Designing a minibinder against a DUF4159 domain-containing protein

The target, a DUF4159 domain-containing protein or possibly one domain of it: MSLVADEFVFTTAQYESGDWDSAPLVPANLIDSVARYTSIRVAPQGAIVPLSSDALLRHPLVYLTGHLPVRFNDAERATLRRFLDRGGMLFVDDHNHDVDGMFHKTATEELTRVAGPLAELPNDDPLYRAFFTFADGPPTTSHELNGWGDNLVHKHLLAAKRGDRIAVLYSNKDYSSEWNFHPENKRFQSVDTTRFGVNIVVYALTR

The starting design, a helical minibinder of 77 residues: SSGGDWSDEEMERLAHEELERRLRKLKKKVEEYPPEQVAFIREKLEKAEHMAKKGKTKEFKEALEEVEELYERMRRQ

Structure prediction before any mutation:
């Protein structure tokens, strides 16, 4: 099994319980940014892969988002466990930006079940210098600054690790909204949050 | 944390509850504007509230997303 298919394919997780497709422009926007900033060969179209599918294991990075409660079925949990144990990285973003909301509560419970406890990621983690340098940790989102969701600015992401490797990276900051802008209207696209999306991709491919 | 799975009925209830939380937060944000500036948005909020009261979660979600989009467009101007 080789990850050297010559192309990185940005992959969105399809799970059955919620609105996995709530940020449909994220793949195109992050693909454009990876191609613009890096020499990574990136497929022009992202993939949508069911969490229950063995196809998940072919991808080094999988993106998962939503607003609604998360419940993984047994097949999804089993496949996700294998994915994480075999070097895969899952990035989960709470599209609500709300630690008191149902996505946060139920997604963190499901992630804990498959990956173990989520803990604060130190802001000096190699993730924050994987390509661009984020000296102060995860960049703030527009929705954090505008008091959307839980009205807080969160200073840390959460992670579950396999050894020194981040296997699950969890955000309650709503990066999904930041990355879900139309490509031709870049004045609403934050440079810092876009660059952080590139860091996540580079981290997943190089660790 | 418990090891129990949520039933389909519980998942529907939680989804509806989350949409109601989003609606309440949006209403508070809209109230920060002069009524004449948000008259159309308030009309759409009433539609979303109607769907919520009828327990039509899919229609509620769709109506709420429409209002959220209108609010965001107004805010960014």
């Amino acid at each position: 099994m080789s990850l050297v298919a010559d192309e990185f394919v940005f992959t969105t997780a399809q799970y059955e319980s919620g609105d996995w497709d709530s940020a449909p422009l994220v793949p195109a926007n992050l693909i454009d940014s990876v191609a613009r900033y890096t020499s990574i060969r990136v497929a022009p179209q992202g993939a949508i892969v069911p969490l229950s599918s063995d196809a998940l294991l072919r991808h080094p990075l999988v993106y998962l988002t939503g607003h609604l409660p998360v419940r993984f079925n047994d097949a999804e949990r089993a496949t996700l466990r294998r994915f994480l144990d075999r070097g895969g990285m899952l990035f989960v973003d709470d599209h609500n930006h709300d630690v008191d909301g149902m996505f946060h509560k139920t997604a963190t419970e499901e992630l804990t079940r498959v990956a173990g406890p989520l803990a604060e990621l130190p802001n000096d983690d190699p993730l924050y210098r994987a390509f661009f340098t984020f000296a102060d940790g995860p960049p703030t989102t527009s929705h954090e600054l505008n008091g959307w969701g839980d009205n807080l600015v969160h200073k840390h992401l959460l992670a579950a690790k396999r050894g020194d490797r981040i296997a699950v990276l969890y955000s309650n900051k709503d990066y999904s909204s930041e990355w879900n802008f139309h490509p031709e209207n870049k004045r609403f696209q934050s440079v810092d949050t876009t660059r952080f999306g590139v860091n996540i991709v580079v981290y997943a491919l190089t660790r | 944390s418990s090891g129990g799975d949520w039933s389909d009925e519980e998942m529907e209830r939680l989804a509806h509850e989350e949409l109601e939380r989003r609606l309440r937060k949006l209403k508070k944000k809209v109230e920060e504007y002069p009524p004449e500036q948000v008259a159309f948005i308030r009309e759409k909020l009433e539609k979303a509230e109607h769907m919520a009261k009828k327990g039509k979660t899919k229609e509620f979600k769709e109506a709420l997303e429409e209002v959220e989009e209108l609010y965001e467009r107004m805010r960014r101007q």

The site consists largely of target loops. The stretch from His67 to Arg71, together with Met102, offers a packing surface for binder Met11, Leu14, Ala15, Leu19 and Arg22, all on helix 1. Binder Glu18 hydrogen bonds to target Asn96, while binder Arg21 and Lys25 form salt bridges with target Asp98. Target Trp148 meets binder Lys29 and, from helix 3, Tyr71. The binder's N-terminal loop reaches target Arg71, Arg77 and Thr106.

All structures and changes in binding described here are predicted, and none is measured. Each variant carries mutations in the binder and is compared with the current lead, the best design up to that point.

1. Ser2 to Asp and Trp6 to Asp are made together in the N-terminal loop, and predicted affinity falls. In the starting design, Ser2 only grazes target Glu109 and Arg113, whereas Trp6 rests against target Thr106 and hydrogen bonds through its backbone to target Arg71. The variant cannot be placed reliably on the target. Trading a large nonpolar ring for a small charged group may be costly, but this pair cannot tell us which mutation matters.

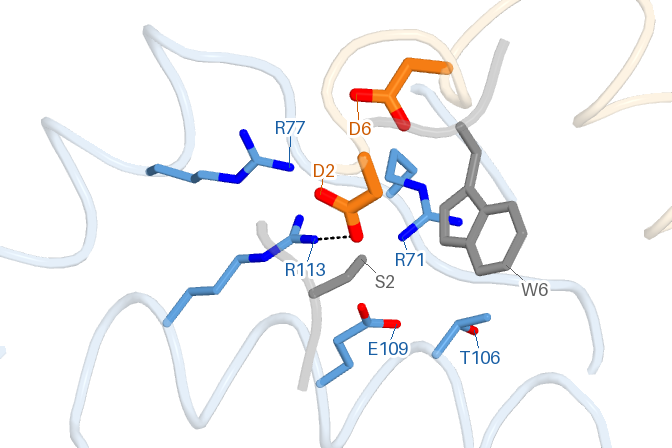
Trp6 to Asp and Ser2 to Asp near target Arg71, Thr106, Glu109 and Arg113, with old side chains in gray, new ones in orange and target residues in blue. Each close-up shows one of several predicted models, with close polar atoms joined by dashes; the discussion ignores those that don't recur across predictions.

2. Lys29 to Ile in helix 1 and Arg76 to Ser in helix 3 leave predicted affinity about the same. Ile29 still packs against target Trp148 but cannot make the lysine's hydrogen bonds to the backbone of target Asn146 and Gly147. Position 76 only brushes the target in either form, and binder Leu14 loses contact with target Met102. The hydrogen bonds may be dispensable, or their loss may be offset. The starting design remains the current lead.

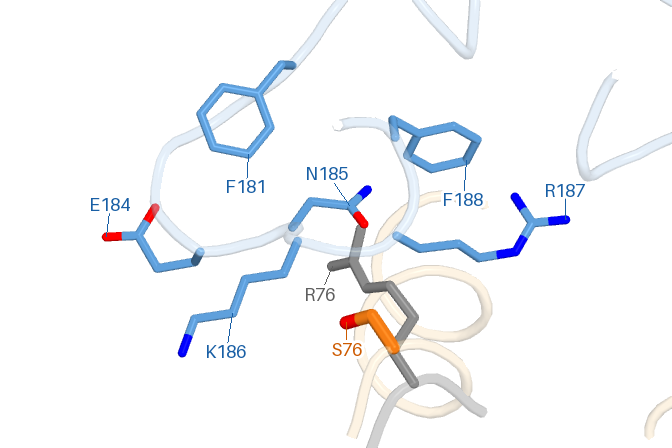
Arg76 to Ser beside target Phe181 and the stretch from Glu184 to Phe188.

3. With Glu18 to Arg and Arg22 to Glu, both in helix 1, predicted affinity falls sharply. Glu18 in the current lead hydrogen bonds to target Asn96 and the backbone of target Met102, and also packs against that methionine. Arg22 lies against target His67. No dependable bound arrangement emerges for the variant. Although arginine at 18 might seem to suit nearby target Asp98, its side chain cannot accept hydrogen bonds as glutamate does, which may contribute to the loss.

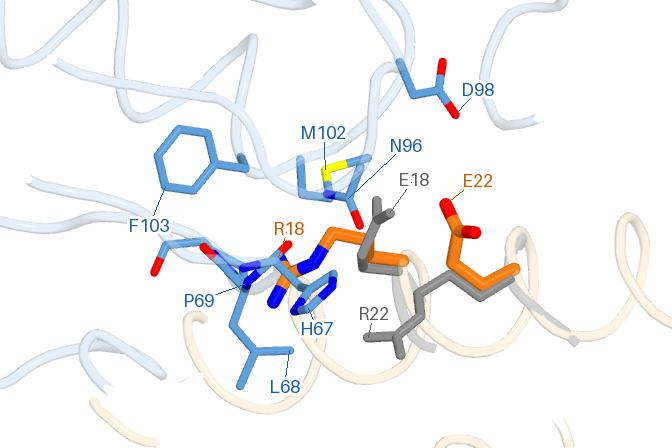
Glu18 to Arg and Arg22 to Glu, laid onto the earlier design's pose, with target His67, Asn96, Asp98 and Met102.

4. Trp6 to Gln is made alone, and predicted affinity decreases. The ring that covers target Thr106 is gone, and the binder's placement becomes uncertain. Glutamine could in principle keep the backbone hydrogen bond to target Arg71, so the result suggests that the size or nonpolar character of this side chain matters.

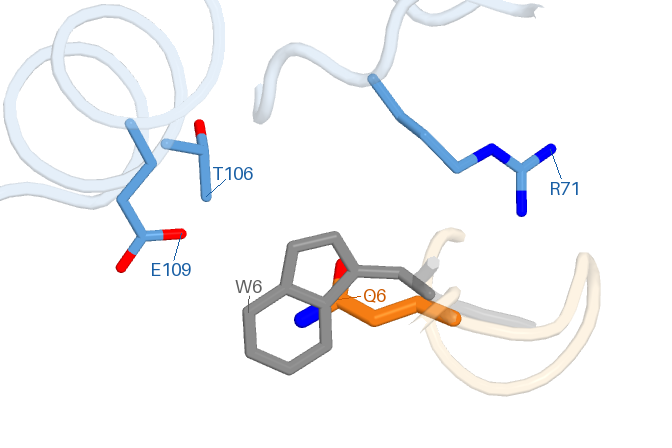
Trp6 to Gln with target Arg71, Thr106 and Glu109.

5. Ser1 to Gly, Trp6 to Leu and Ala39 to Asp are combined, and predicted affinity rises. Leu6 keeps the backbone hydrogen bond to target Arg71, though the packing against target Thr106 disappears. Neither position 1 at the chain's tip nor position 39 in helix 2 holds a lasting target contact, before or after. The contacts do not explain the gain, and no single mutation can be credited, but an aromatic ring at 6 is evidently not required. This variant becomes the current lead, carrying all three mutations forward.

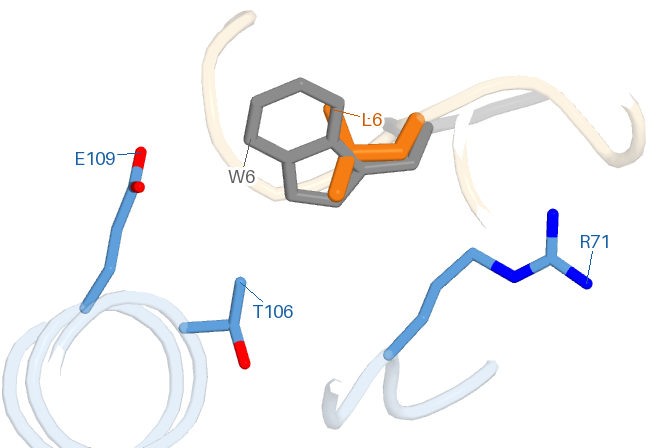
Trp6 to Leu with target Arg71, Thr106 and Glu109.

6. Ser2 to Asp, now on its own, leaves predicted affinity essentially unchanged. Ser2 skims target Arg113, and Asp2 forms no stable contact despite a charge that could pair with that arginine. Elsewhere, binder Gly4 gains a backbone hydrogen bond to target Arg113, and binder Glu65 no longer sits close to target Asp19. Although the background differs, this points to Trp6 to Asp as the likelier cause of the loss in variant 1. Asp2 is not kept.

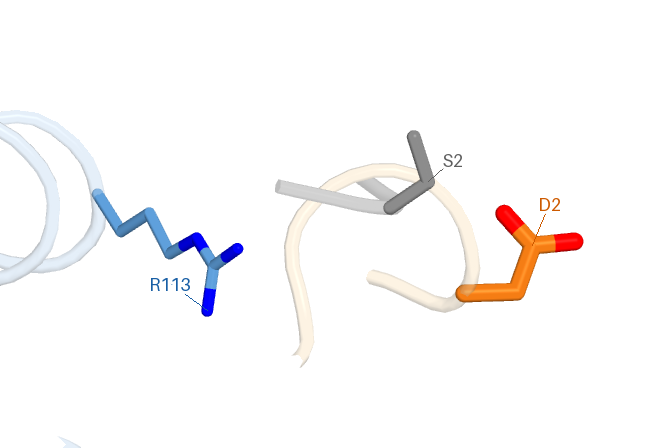
Ser2 to Asp with target Arg113.

7. Leu6 to Asp, Leu26 to Ala and Met51 to Leu together bring a large fall in predicted affinity. In the current lead, Leu6 makes its backbone bond to target Arg71, Leu26 in helix 1 lightly touches target Trp148, and Met51 in helix 2 has no regular target contact. The variant has no well-defined position on the target. The three effects cannot be separated, but every variant with a polar residue at 6 has lost ground, consistent with a preference for a hydrophobic side chain there.

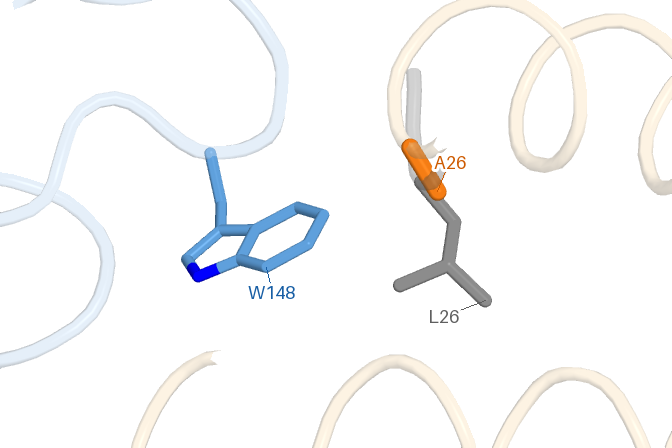
Leu26 to Ala beside target Trp148.

8. For Lys25 to Met with Lys44 to Tyr, predicted affinity increases. Lys25 forms a salt bridge with target Asp98 and packs against target Gly149, whereas Met25 gives up the bridge and lies against both target Trp148 and Gly149. Position 44 in helix 2 stays out of steady contact. Two like-charge approaches also disappear, binder Glu18 to target Asp98 and binder Glu65 to target Asp19, as does the packing of binder Lys61 on that Asp19. A flexible nonpolar chain against a tryptophan ring is plausibly worth more than an exposed salt bridge, though Met25 is not tested alone. Both mutations pass into the current lead.

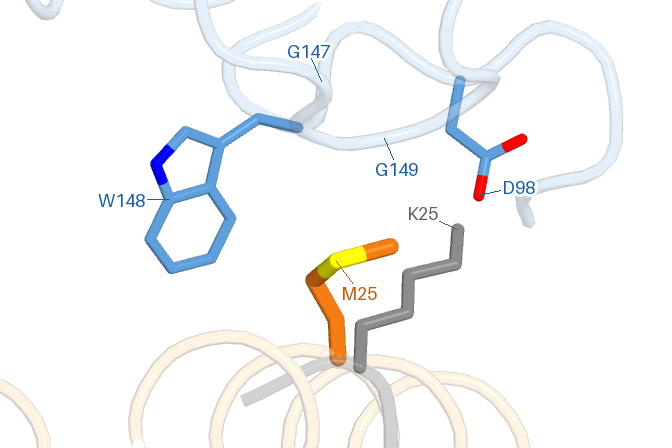
Lys25 to Met with target Asp98, Gly147, Trp148 and Gly149.

9. When the only mutation is Lys29 to Arg, predicted affinity falls. Both side chains pack against target Trp148 and hydrogen bond to the backbone of target Asn146, and arginine adds a bond to the backbone of target Gly147. These contacts do not account for the loss. An extra hydrogen bond in a model is no guarantee of a better design.

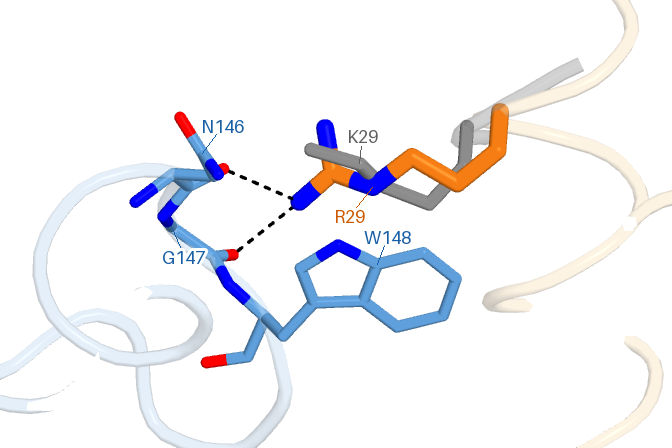
Lys29 to Arg with target Asn146, Gly147 and Trp148.

10. Lys29 to Arg is paired with Arg42 to Leu in helix 2, and predicted affinity decreases steeply. Arg29 makes the same contacts as in variant 9, position 42 has no consistent target contact in either form, and binder Glu17 loses its packing against target Met102. Because the drop exceeds that of Arg29 alone, the mutation at 42 appears to carry a cost of its own.

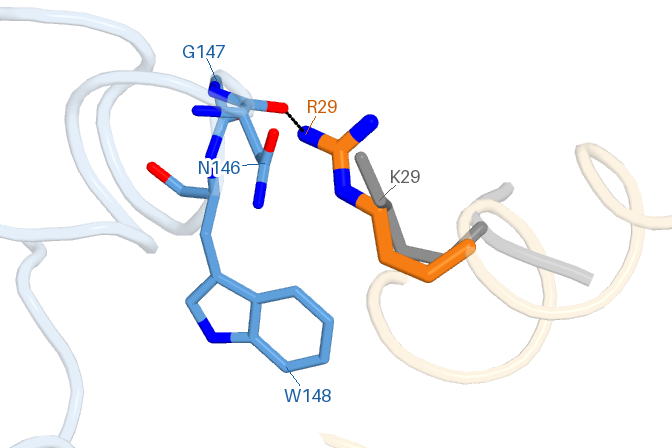
Lys29 to Arg, as modelled in this variant, beside target Asn146, Gly147 and Trp148.

11. Met11 to Arg and Arg76 to Val produce a large decrease in predicted affinity. Met11, early in helix 1, nestles against target Pro69, Val70 and Arg71, while Arg76 makes only glancing contact around target Asn185 and Phe188. The variant yields no trustworthy complex. Position 11 is the likelier cause, since arginine would bring a positive charge onto a nonpolar patch next to a target arginine, but the mutations are not separated.

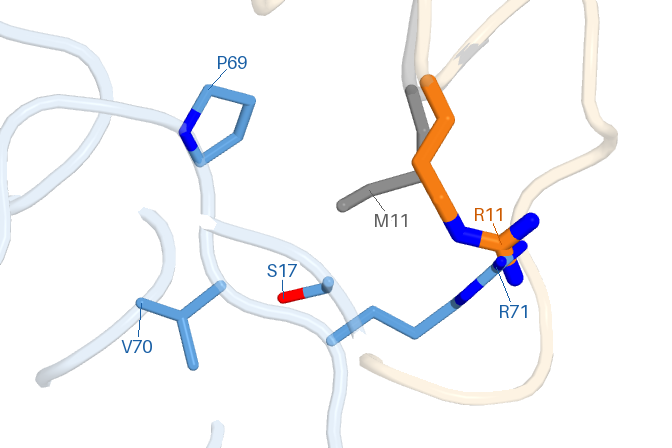
Met11 to Arg, laid onto the earlier design's pose, with target Ser17, Pro69, Val70 and Arg71.

12. With Lys27 to Arg, Lys29 to Arg and Arg42 to Leu, predicted affinity falls far below that of the current lead. Arg29 still lies against target Trp148 but here lacks the lysine's hydrogen bond to the backbone of target Asn146. Positions 27 and 42 make no lasting target contact before or after. The added arginine in helix 1 does not rescue the pair from variant 10.

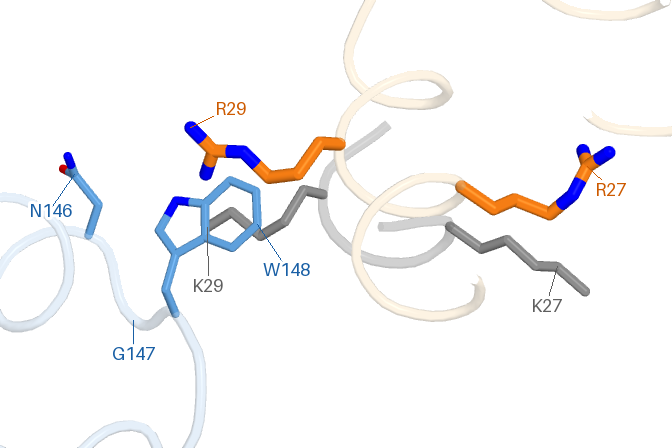
Lys29 to Arg and Lys27 to Arg with target Asn146, Gly147 and Trp148.

13. Arg22 to Met accompanies the reversion Met25 to Lys, and predicted affinity decreases. Where Arg22 packs against target His67, Met22 scarcely reaches that residue or target Asn96. Lys25 regains the salt bridge with target Asp98 and hydrogen bonds to the backbone of target Gly149, but gives up the methionine's packing on target Trp148. Binder Leu26 and Lys61 gain contacts with target Trp148 and Asp19 respectively, and binder Glu17 leaves target Met102. The outcome fits a preference for methionine at 25, although looser packing at 22 could also explain it.

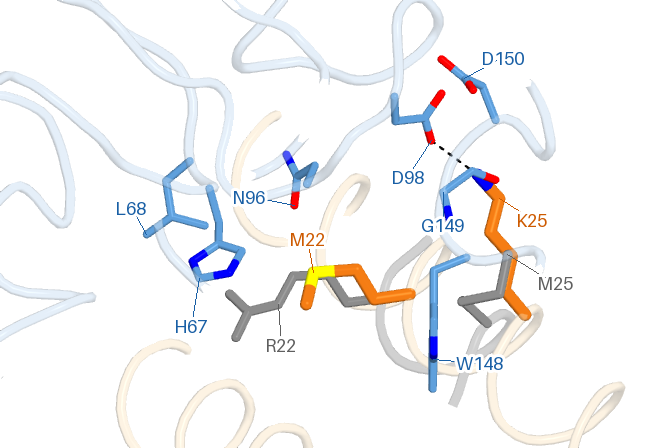
Met25 to Lys and Arg22 to Met with target His67, Asn96, Asp98, Trp148 and Gly149.

14. Leu14 to Ile and Glu18 to Leu are made together, and predicted affinity falls greatly. Leu14 packs against target Pro69 and Met102. Glu18 touches target Leu68 and Met102 and hydrogen bonds to target Asn96 and the Met102 backbone. The variant's binding mode is unresolved. Leucine cannot supply those hydrogen bonds, and isoleucine, which branches closer to the backbone, may fit less well at 14. Either or both could be responsible.

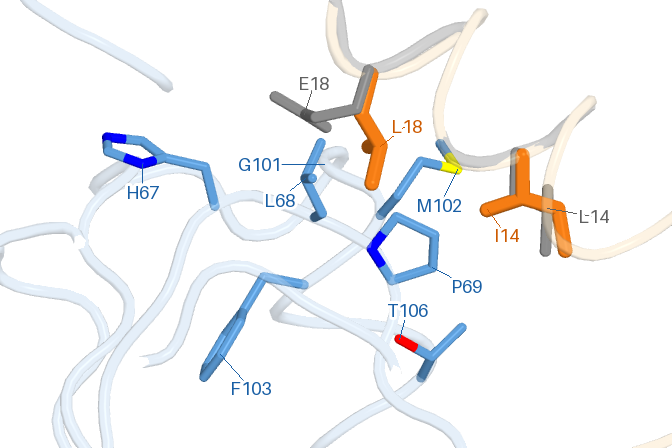
Glu18 to Leu and Leu14 to Ile, laid onto the earlier design's pose, with target Leu68, Pro69, Met102 and Phe103.

15. Glu17 to Lys with Arg22 to Asp gives a steep decrease in predicted affinity. In the current lead these helix 1 residues lean on target Met102 and His67 respectively, a reminder that charged side chains also provide packing surface. The variant cannot be positioned with any certainty. Aspartate is probably too short to replace the arginine's contact. Every variant that replaces Arg22 fares worse, but each includes a second mutation.

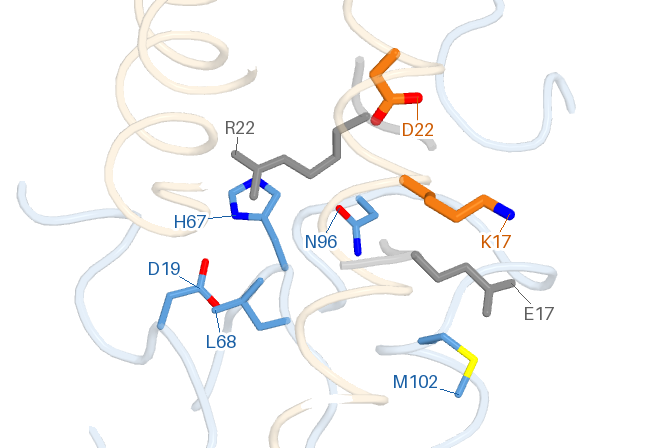
Arg22 to Asp and Glu17 to Lys with target Asp19, His67, Leu68, Asn96 and Met102.

16. Arg42 to Leu is tested by itself, and predicted affinity falls sharply. Neither side chain holds a steady contact with the target. Binder Lys61 and Glu65 return to the vicinity of target Asp19, the latter bringing like charges together, but this hardly explains so large a loss. Arg42 may instead support the binder's own fold. Whatever the mechanism, this mutation could account for much of the drop in variants 10 and 12.

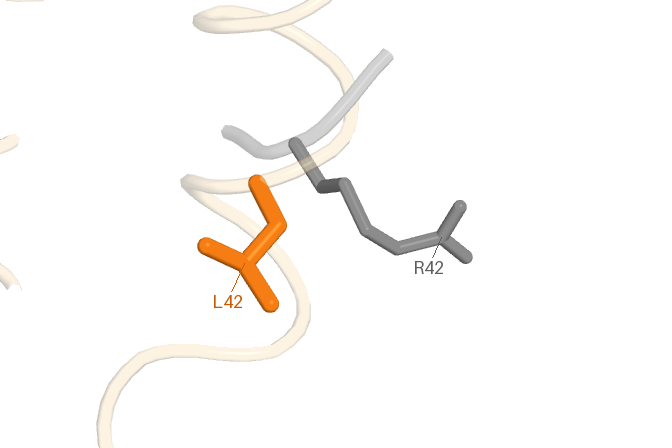
Arg42 to Leu, with no target residue close enough to be drawn.

17. With Phe60 to Leu in helix 3, predicted affinity rises. Position 60 has no persistent target contact in either form, but binder Leu26 now packs against target Trp148. One possible reading is that the smaller side chain lets the helices settle differently and present helix 1 more favorably. The mutation is kept, and this variant becomes the current lead.

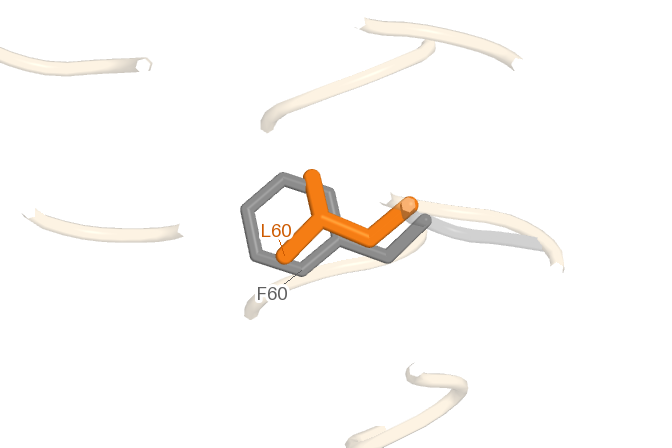
Phe60 to Leu, with no target residue near enough to be shown.

The best design overall is variant 17: GSGGDLSDEEMERLAHEELERRLRMLKKKVEEYPPEQVDFIREYLEKAEHMAKKGKTKELKEALEEVEELYERMRRQ

It carries Ser1 to Gly, Trp6 to Leu, Lys25 to Met, Ala39 to Asp, Lys44 to Tyr and Phe60 to Leu. Its predicted affinity is far higher than that of the starting design, and its interface is modelled with confidence.

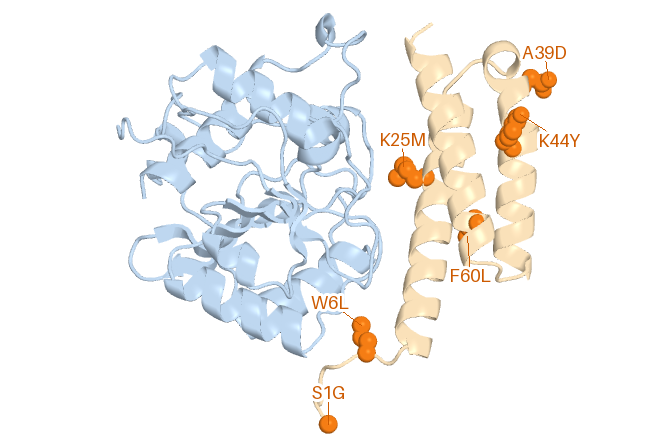
The whole final complex, with the target in pale blue, the binder in pale orange and the side chains that differ from the start as orange spheres.

Against this target, the predictions favor a long helix with nonpolar packing toward both ends and specific polar contacts in the middle. At one end, binder Met11, Leu14, Ala15 and Leu19 cover target Leu68 to Arg71 and Met102. In the middle, the favored design keeps a hydrogen bond acceptor, Glu18, for target Asn96 and the Met102 backbone, along with Arg21 for target Asp98 and the long Arg22 for target His67. At the other end, binder Met25, Leu26, Lys29 and Tyr71 gather around target Trp148, with lysine preferred to arginine at 29. In the N-terminal region, the predictions favor a hydrophobic residue at binder position 6, and acidic Asp5 and Asp8 pair with target arginines, although those two are never varied.

The predictions disfavor a polar side chain at binder position 6. On the weaker evidence of paired mutations, they also disfavor a positive charge at 11 and the replacement of Glu18 or Arg22. Positions outside the interface need equal care: leucine in place of binder Arg42 greatly lowers predicted affinity, whereas leucine in place of binder Phe60 raises it.